Biochemist: The target is a C-type lectin domain-containing protein from Capitella teleta, possibly just one domain of it.

Target sequence: MGGSCYLINHDKLTWEEARENCKDVDADLASITGTNDQSYITALVKSMTGSSSYWTGGNDLDQESGWKWSDGSPFAYFYWADGEPNDAGGEEWCIEVETGKDAKWNDHHCTEPRASICKKSGV

Starting minibinder: LIWYKQPFSSKEEIIDRIEMLLAEKGYHYTPEGQWVDENYNEFDIGEGLVYETEEELKELLEKAKNL

How does this design sit?

Structural biologist: Every structure and binding effect here is computed rather than measured. The binder's N-terminal loop, including W3, Y4 and Q6, runs along the target's S4 to L7 strand. Its first helix brings E12, D16 and E19 against target G34 to N36, and its first strand lies beside target A76 to F78.

Biochemist: What does the first trial, P7W/P31N, do?

Structural biologist: Computed binding goes up, and this becomes the template, the design that later mutations build on. Loop residue 7 trades contact with target Y40 for target M1. In another loop, N31 hydrogen-bonds to the backbone of target W80, where proline had no stable contact. Binder F8 also gains target N36, while D16 loses its hydrogen bond there. Neither mutation can be credited separately.

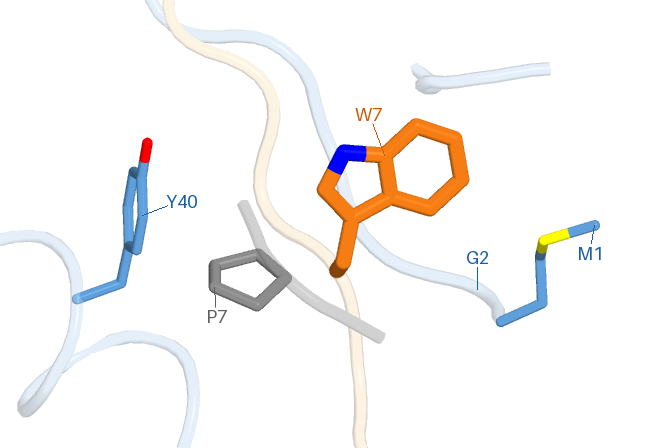
P7W beside target M1, G2 and Y40, with the old side chain gray, the new one orange and target residues blue. In every panel, a dashed line is a polar contact in that particular model; some don't hold up in repeat predictions, and the text doesn't count them.

Biochemist: And Q6M/F8L, in the N-terminal loop?

Structural biologist: Predicted binding is about level, so the template stays. Methionine gives up glutamine's side-chain hydrogen bonds to the backbone of target S4 and N36, but retains backbone pairing and contact with target Y6 and Y40. Leucine loses target G2 and keeps G3 and N36. The preserved packing may be enough.

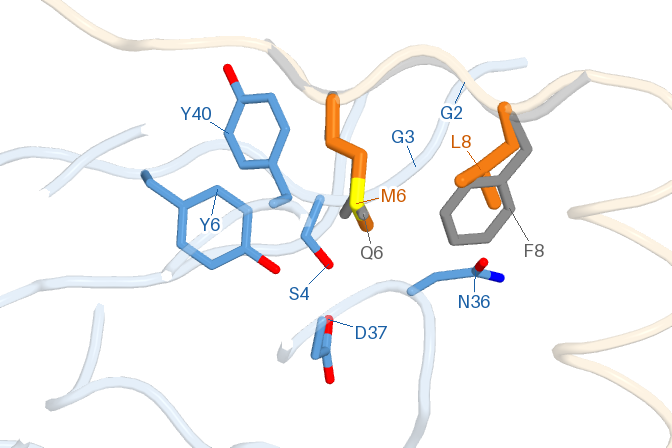
Q6M/F8L with target G2, G3, S4, Y6, N36 and Y40.

Biochemist: What about Y4K/E19L?

Structural biologist: That brings a large predicted loss, with no reliable bound arrangement. In the template, Y4 rests on target L44 and M48, and E19 hydrogen-bonds to target T35. Lysine would bring charge to a greasy patch, and leucine's side chain cannot hydrogen-bond. Either could be responsible.

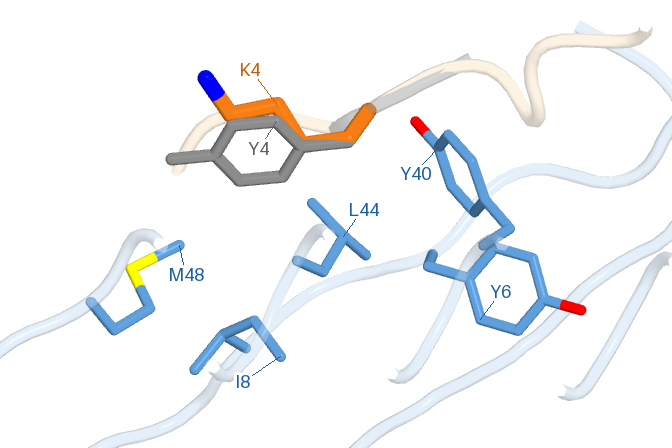
Y4K near target Y6, L44 and M48.

Biochemist: How does W7H/N31P compare?

Structural biologist: Computed binding hardly moves, and the template is retained. H7 lets go of target M1 and proline drops the bond to target W80, while binder W35 picks up target Y77. Both lost contacts arrived in the first trial, so they do not readily explain its gain.

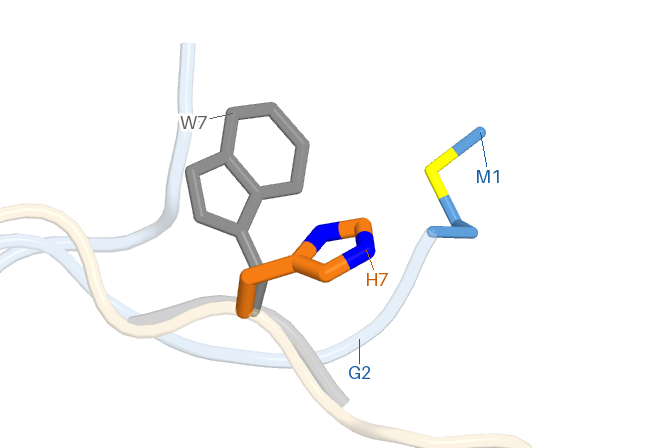
W7H alongside target M1 and G2.

Biochemist: What happens with Y4S/E12K/D16S?

Structural biologist: Predicted binding is much weaker. Serine preserves the backbone bond to target Y6 but is too short to reach L44 and M48. On the helix, K12 holds target N36 as glutamate did, and position 16 only grazes it either way. Lost hydrophobic packing is the likeliest cause, though the helix mutations also change the charge.

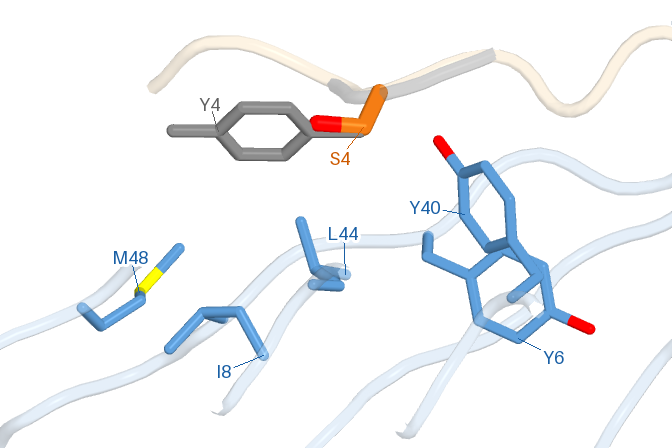
Y4S with target Y6, L44 and M48.

Biochemist: And E12Y alone?

Structural biologist: It is predicted to impair binding severely, and the binder cannot be placed with confidence. E12 lies against target N36, with a hydrogen bond from its backbone. Tyrosine could in principle keep that bond, so the contacts leave this unexplained. Perhaps the ring is too bulky here.

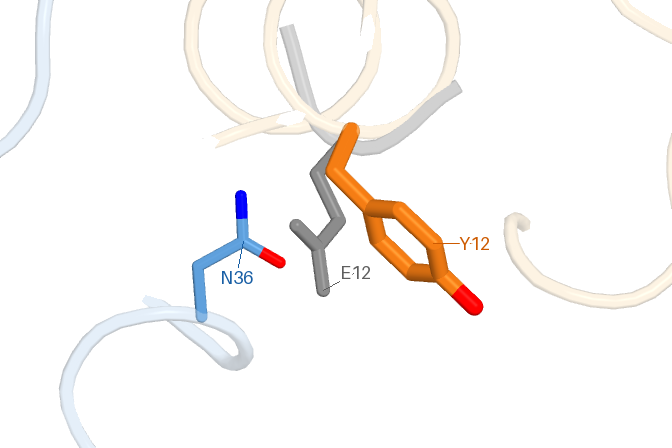
E12Y next to target N36.

Biochemist: Where does L1Q/F8Y/H28M come out?

Structural biologist: It gives a predicted gain and becomes the template. Q1 still touches target L7, Y8 still covers target G2, G3 and N36, and strand residue M28 meets target A76 and F78 as histidine did. Position 8 even loses a backbone bond to G2. The contacts reveal neither the reason nor which mutation matters.

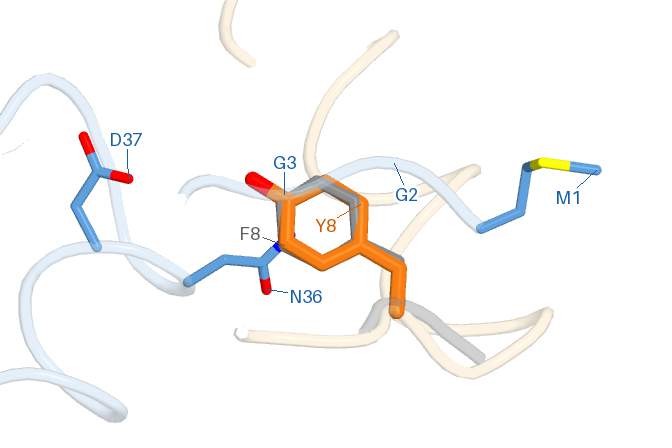
F8Y among target G2, G3 and N36.

Biochemist: What does E13N do in the first helix?

Structural biologist: Predicted binding is essentially unchanged, and it is not carried forward. Glutamate only brushes target M1 and G2, whereas asparagine hydrogen-bonds to the G2 backbone. A bond to a probably flexible chain end may be worth little.

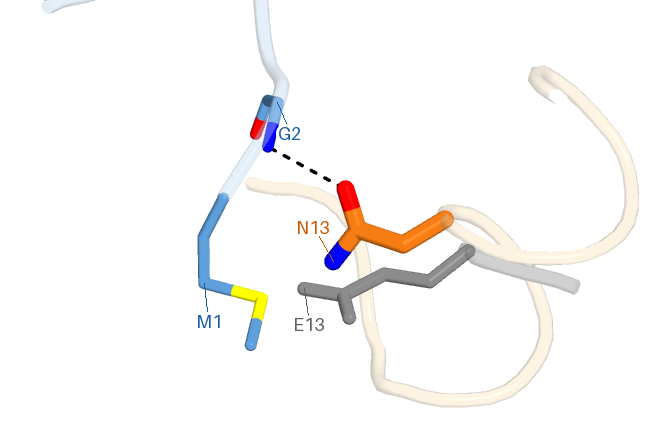
E13N beside target M1 and G2.

Biochemist: And W3I?

Structural biologist: Computed binding goes down sharply. The loop tryptophan spans target C5, Y6, L7, V25 and K120, but isoleucine reaches only C5, and a new contact from binder Y4 to target I8 does not compensate. Since both residues are hydrophobic, the ring's breadth seems to be what counts.

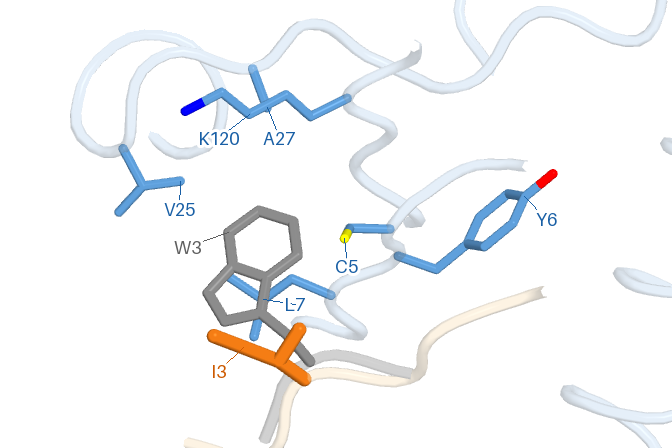
W3I against target C5, Y6, L7, V25 and K120.

Biochemist: How does Y4F/E19A fare?

Structural biologist: Predicted binding is far weaker, and no dependable complex emerges. Phenylalanine retains a ring that could cover target L44 and M48, whereas alanine removes the carboxylate facing target T35. I suspect E19A more, but the missing tyrosine hydroxyl cannot be ruled out.

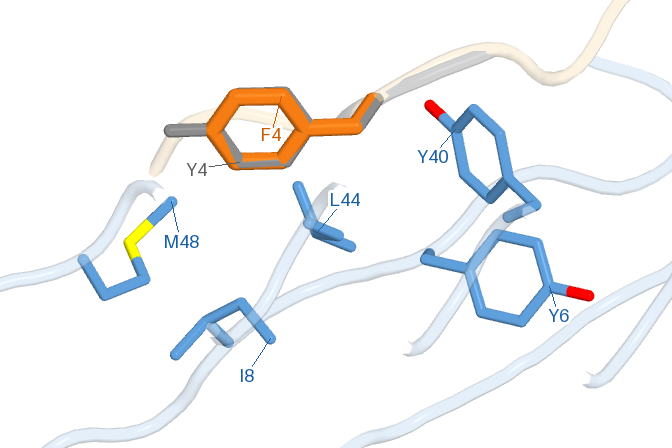
Y4F near target Y6, L44 and M48.

Biochemist: What about W7I/Y8T?

Structural biologist: There is no appreciable predicted change, so the template stands. I7 loses target M1, and T8 merely skims target G2 and G3. Hydrogen bonds shuffle: binder D16 gains one to target N36, Y29 and N31 lose theirs to target F78 and W80, and Q6 switches from N36 to S4. Aromatic rings appear dispensable at these loop positions.

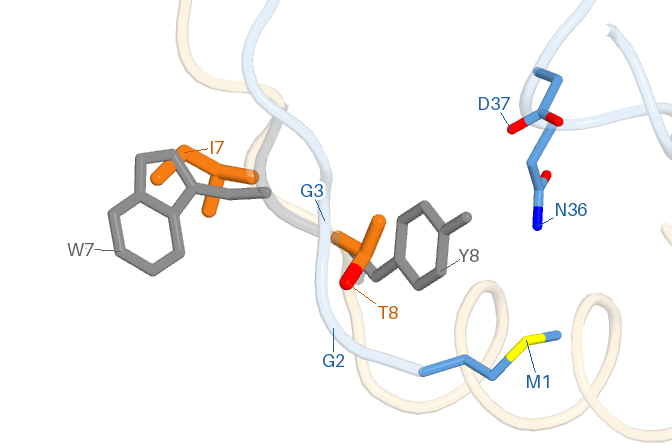
W7I/Y8T with target M1, G2, G3 and N36.

Biochemist: And E19G by itself?

Structural biologist: The predicted loss is large, with no trustworthy binding mode. Glutamate nestles against target G34 and T35, hydrogen-bonding to both the backbone and side chain of T35. Glycine removes that side chain and may also loosen the helix. Changing position 19 alone can therefore do the damage, which fits the losses with leucine and alanine.

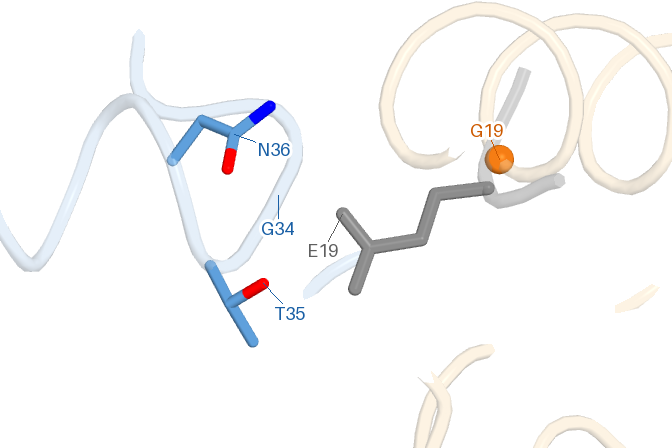
E19G facing target G34, T35 and N36.

Biochemist: What comes of Q6F/E19R?

Structural biologist: Computed binding goes down steeply, and the binder's placement is again uncertain. Phenylalanine would add bulk between target Y6 and Y40 and forfeit glutamine's bond to the target N36 backbone. Arginine's side chain donates hydrogen bonds where glutamate accepts them, probably a poor match for target T35. Their effects cannot be separated.

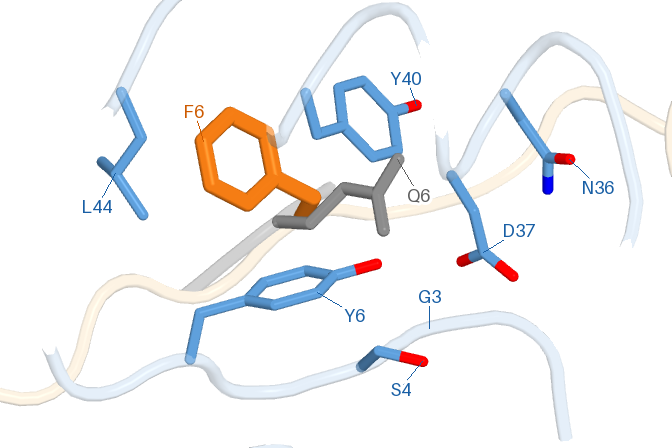
Q6F among target S4, Y6, N36 and Y40.

Biochemist: And E13D?

Structural biologist: Predicted binding holds steady, leaving the template as it is. The shorter acid just grazes target M1 and no longer reaches G2. As with asparagine, little seems to depend on this side chain.

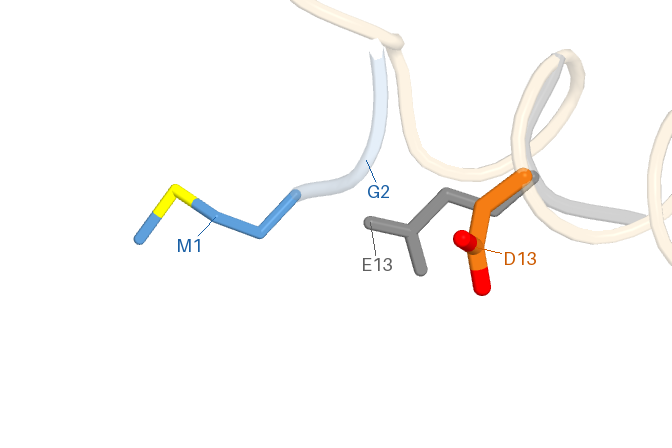
E13D alongside target M1 and G2.

Biochemist: What is the effect of K5F/D16P?

Structural biologist: The pair is predicted to impair binding greatly, leaving no credible docked structure. Loop residue K5 lies against target C5 and G122, where a rigid ring might fit badly. D16 scarcely meets target N36, but proline lacks the backbone NH that a helix needs and could distort the stretch carrying E12 and E19. Neither explanation is tested alone.

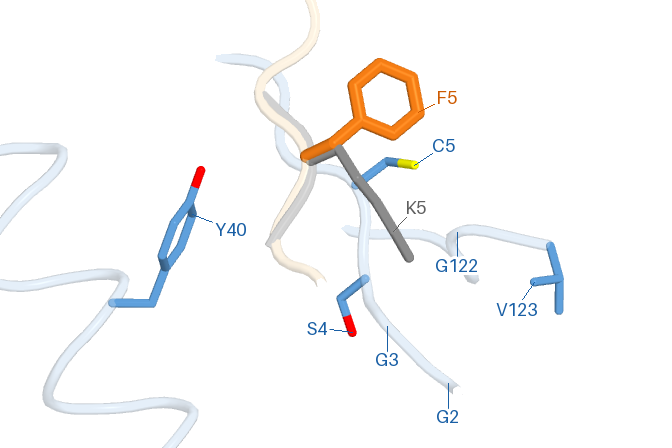
K5F near target C5, Y40 and G122.

Biochemist: How about W3F/Q6R/N31P?

Structural biologist: Computed binding goes down a long way. F3 keeps target L7 and V25 but loses C5, Y6 and K120. R6 forms a salt bridge with target D37, yet also approaches the like charge of target K119. P31 gives up target W80, a loss tolerated earlier. The smaller ring at position 3 is a plausible cause, echoing W3I, though arginine may contribute.

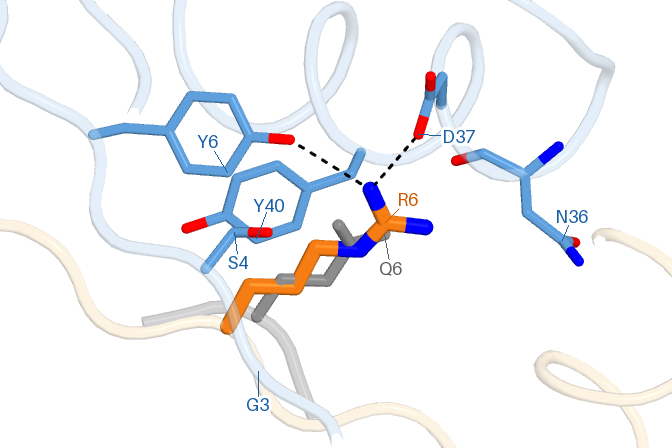
Q6R with target S4, Y6, N36, D37 and Y40.

Biochemist: What does A23I do?

Structural biologist: It gives a large predicted gain and becomes the template. From the first helix, alanine hardly reaches target A76, while isoleucine sits against both P74 and A76. The larger hydrophobic side chain probably fills a gap over these nonpolar residues. Binder Q6 and N31 also gain hydrogen bonds to the backbone of target S4 and Y79, respectively.

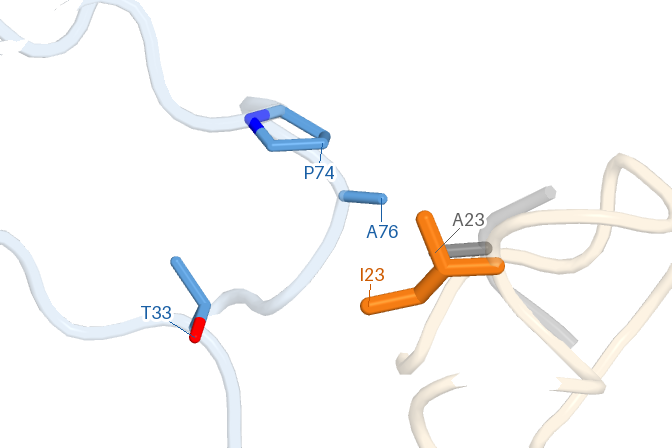
A23I beside target T33, P74 and A76.

Biochemist: Which design is best overall?

Structural biologist: That one, carrying L1Q/P7W/F8Y/A23I/H28M/P31N. Its predicted binding is much stronger than the starting design's, and its interface is modelled with confidence.

Final sequence: QIWYKQWYSSKEEIIDRIEMLLIEKGYMYTNEGQWVDENYNEFDIGEGLVYETEEELKELLEKAKNL

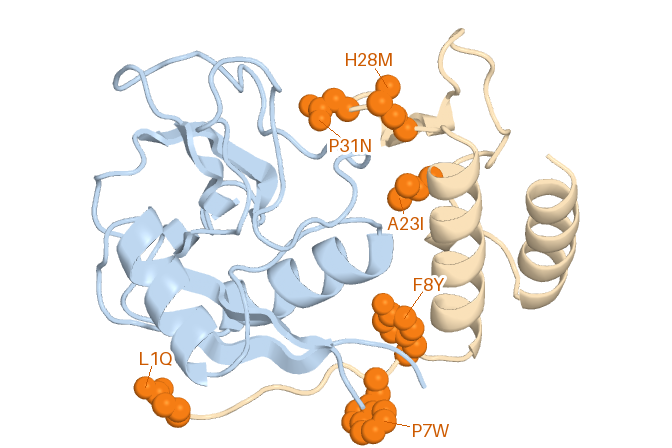
The whole final complex, with the target pale blue, the binder pale orange and side chains that differ from the start as orange spheres.

Biochemist: So what does this target want from a binder?

Structural biologist: The predictions favor a broad tryptophan at binder position 3 over target C5 to L7, V25 and K120, glutamate at 19 to hydrogen-bond with target T35, and a sizeable hydrophobe such as isoleucine at 23 against target P74 and A76. Single mutations support each of these. Tyrosine at 4, over target L44 and M48, also looks valuable, although it never changes alone. Backbone pairing persists from binder Y4 and Q6 to target Y6 and S4, and from binder Y29 to target A76.

Positions 7, 8, 13 and 31 appear more forgiving, and an extra polar contact does not guarantee a predicted gain. The predictions argue against shrinking W3, replacing E19 or putting tyrosine at 12 and, less certainly, against small or charged residues at 4 and proline within the first helix.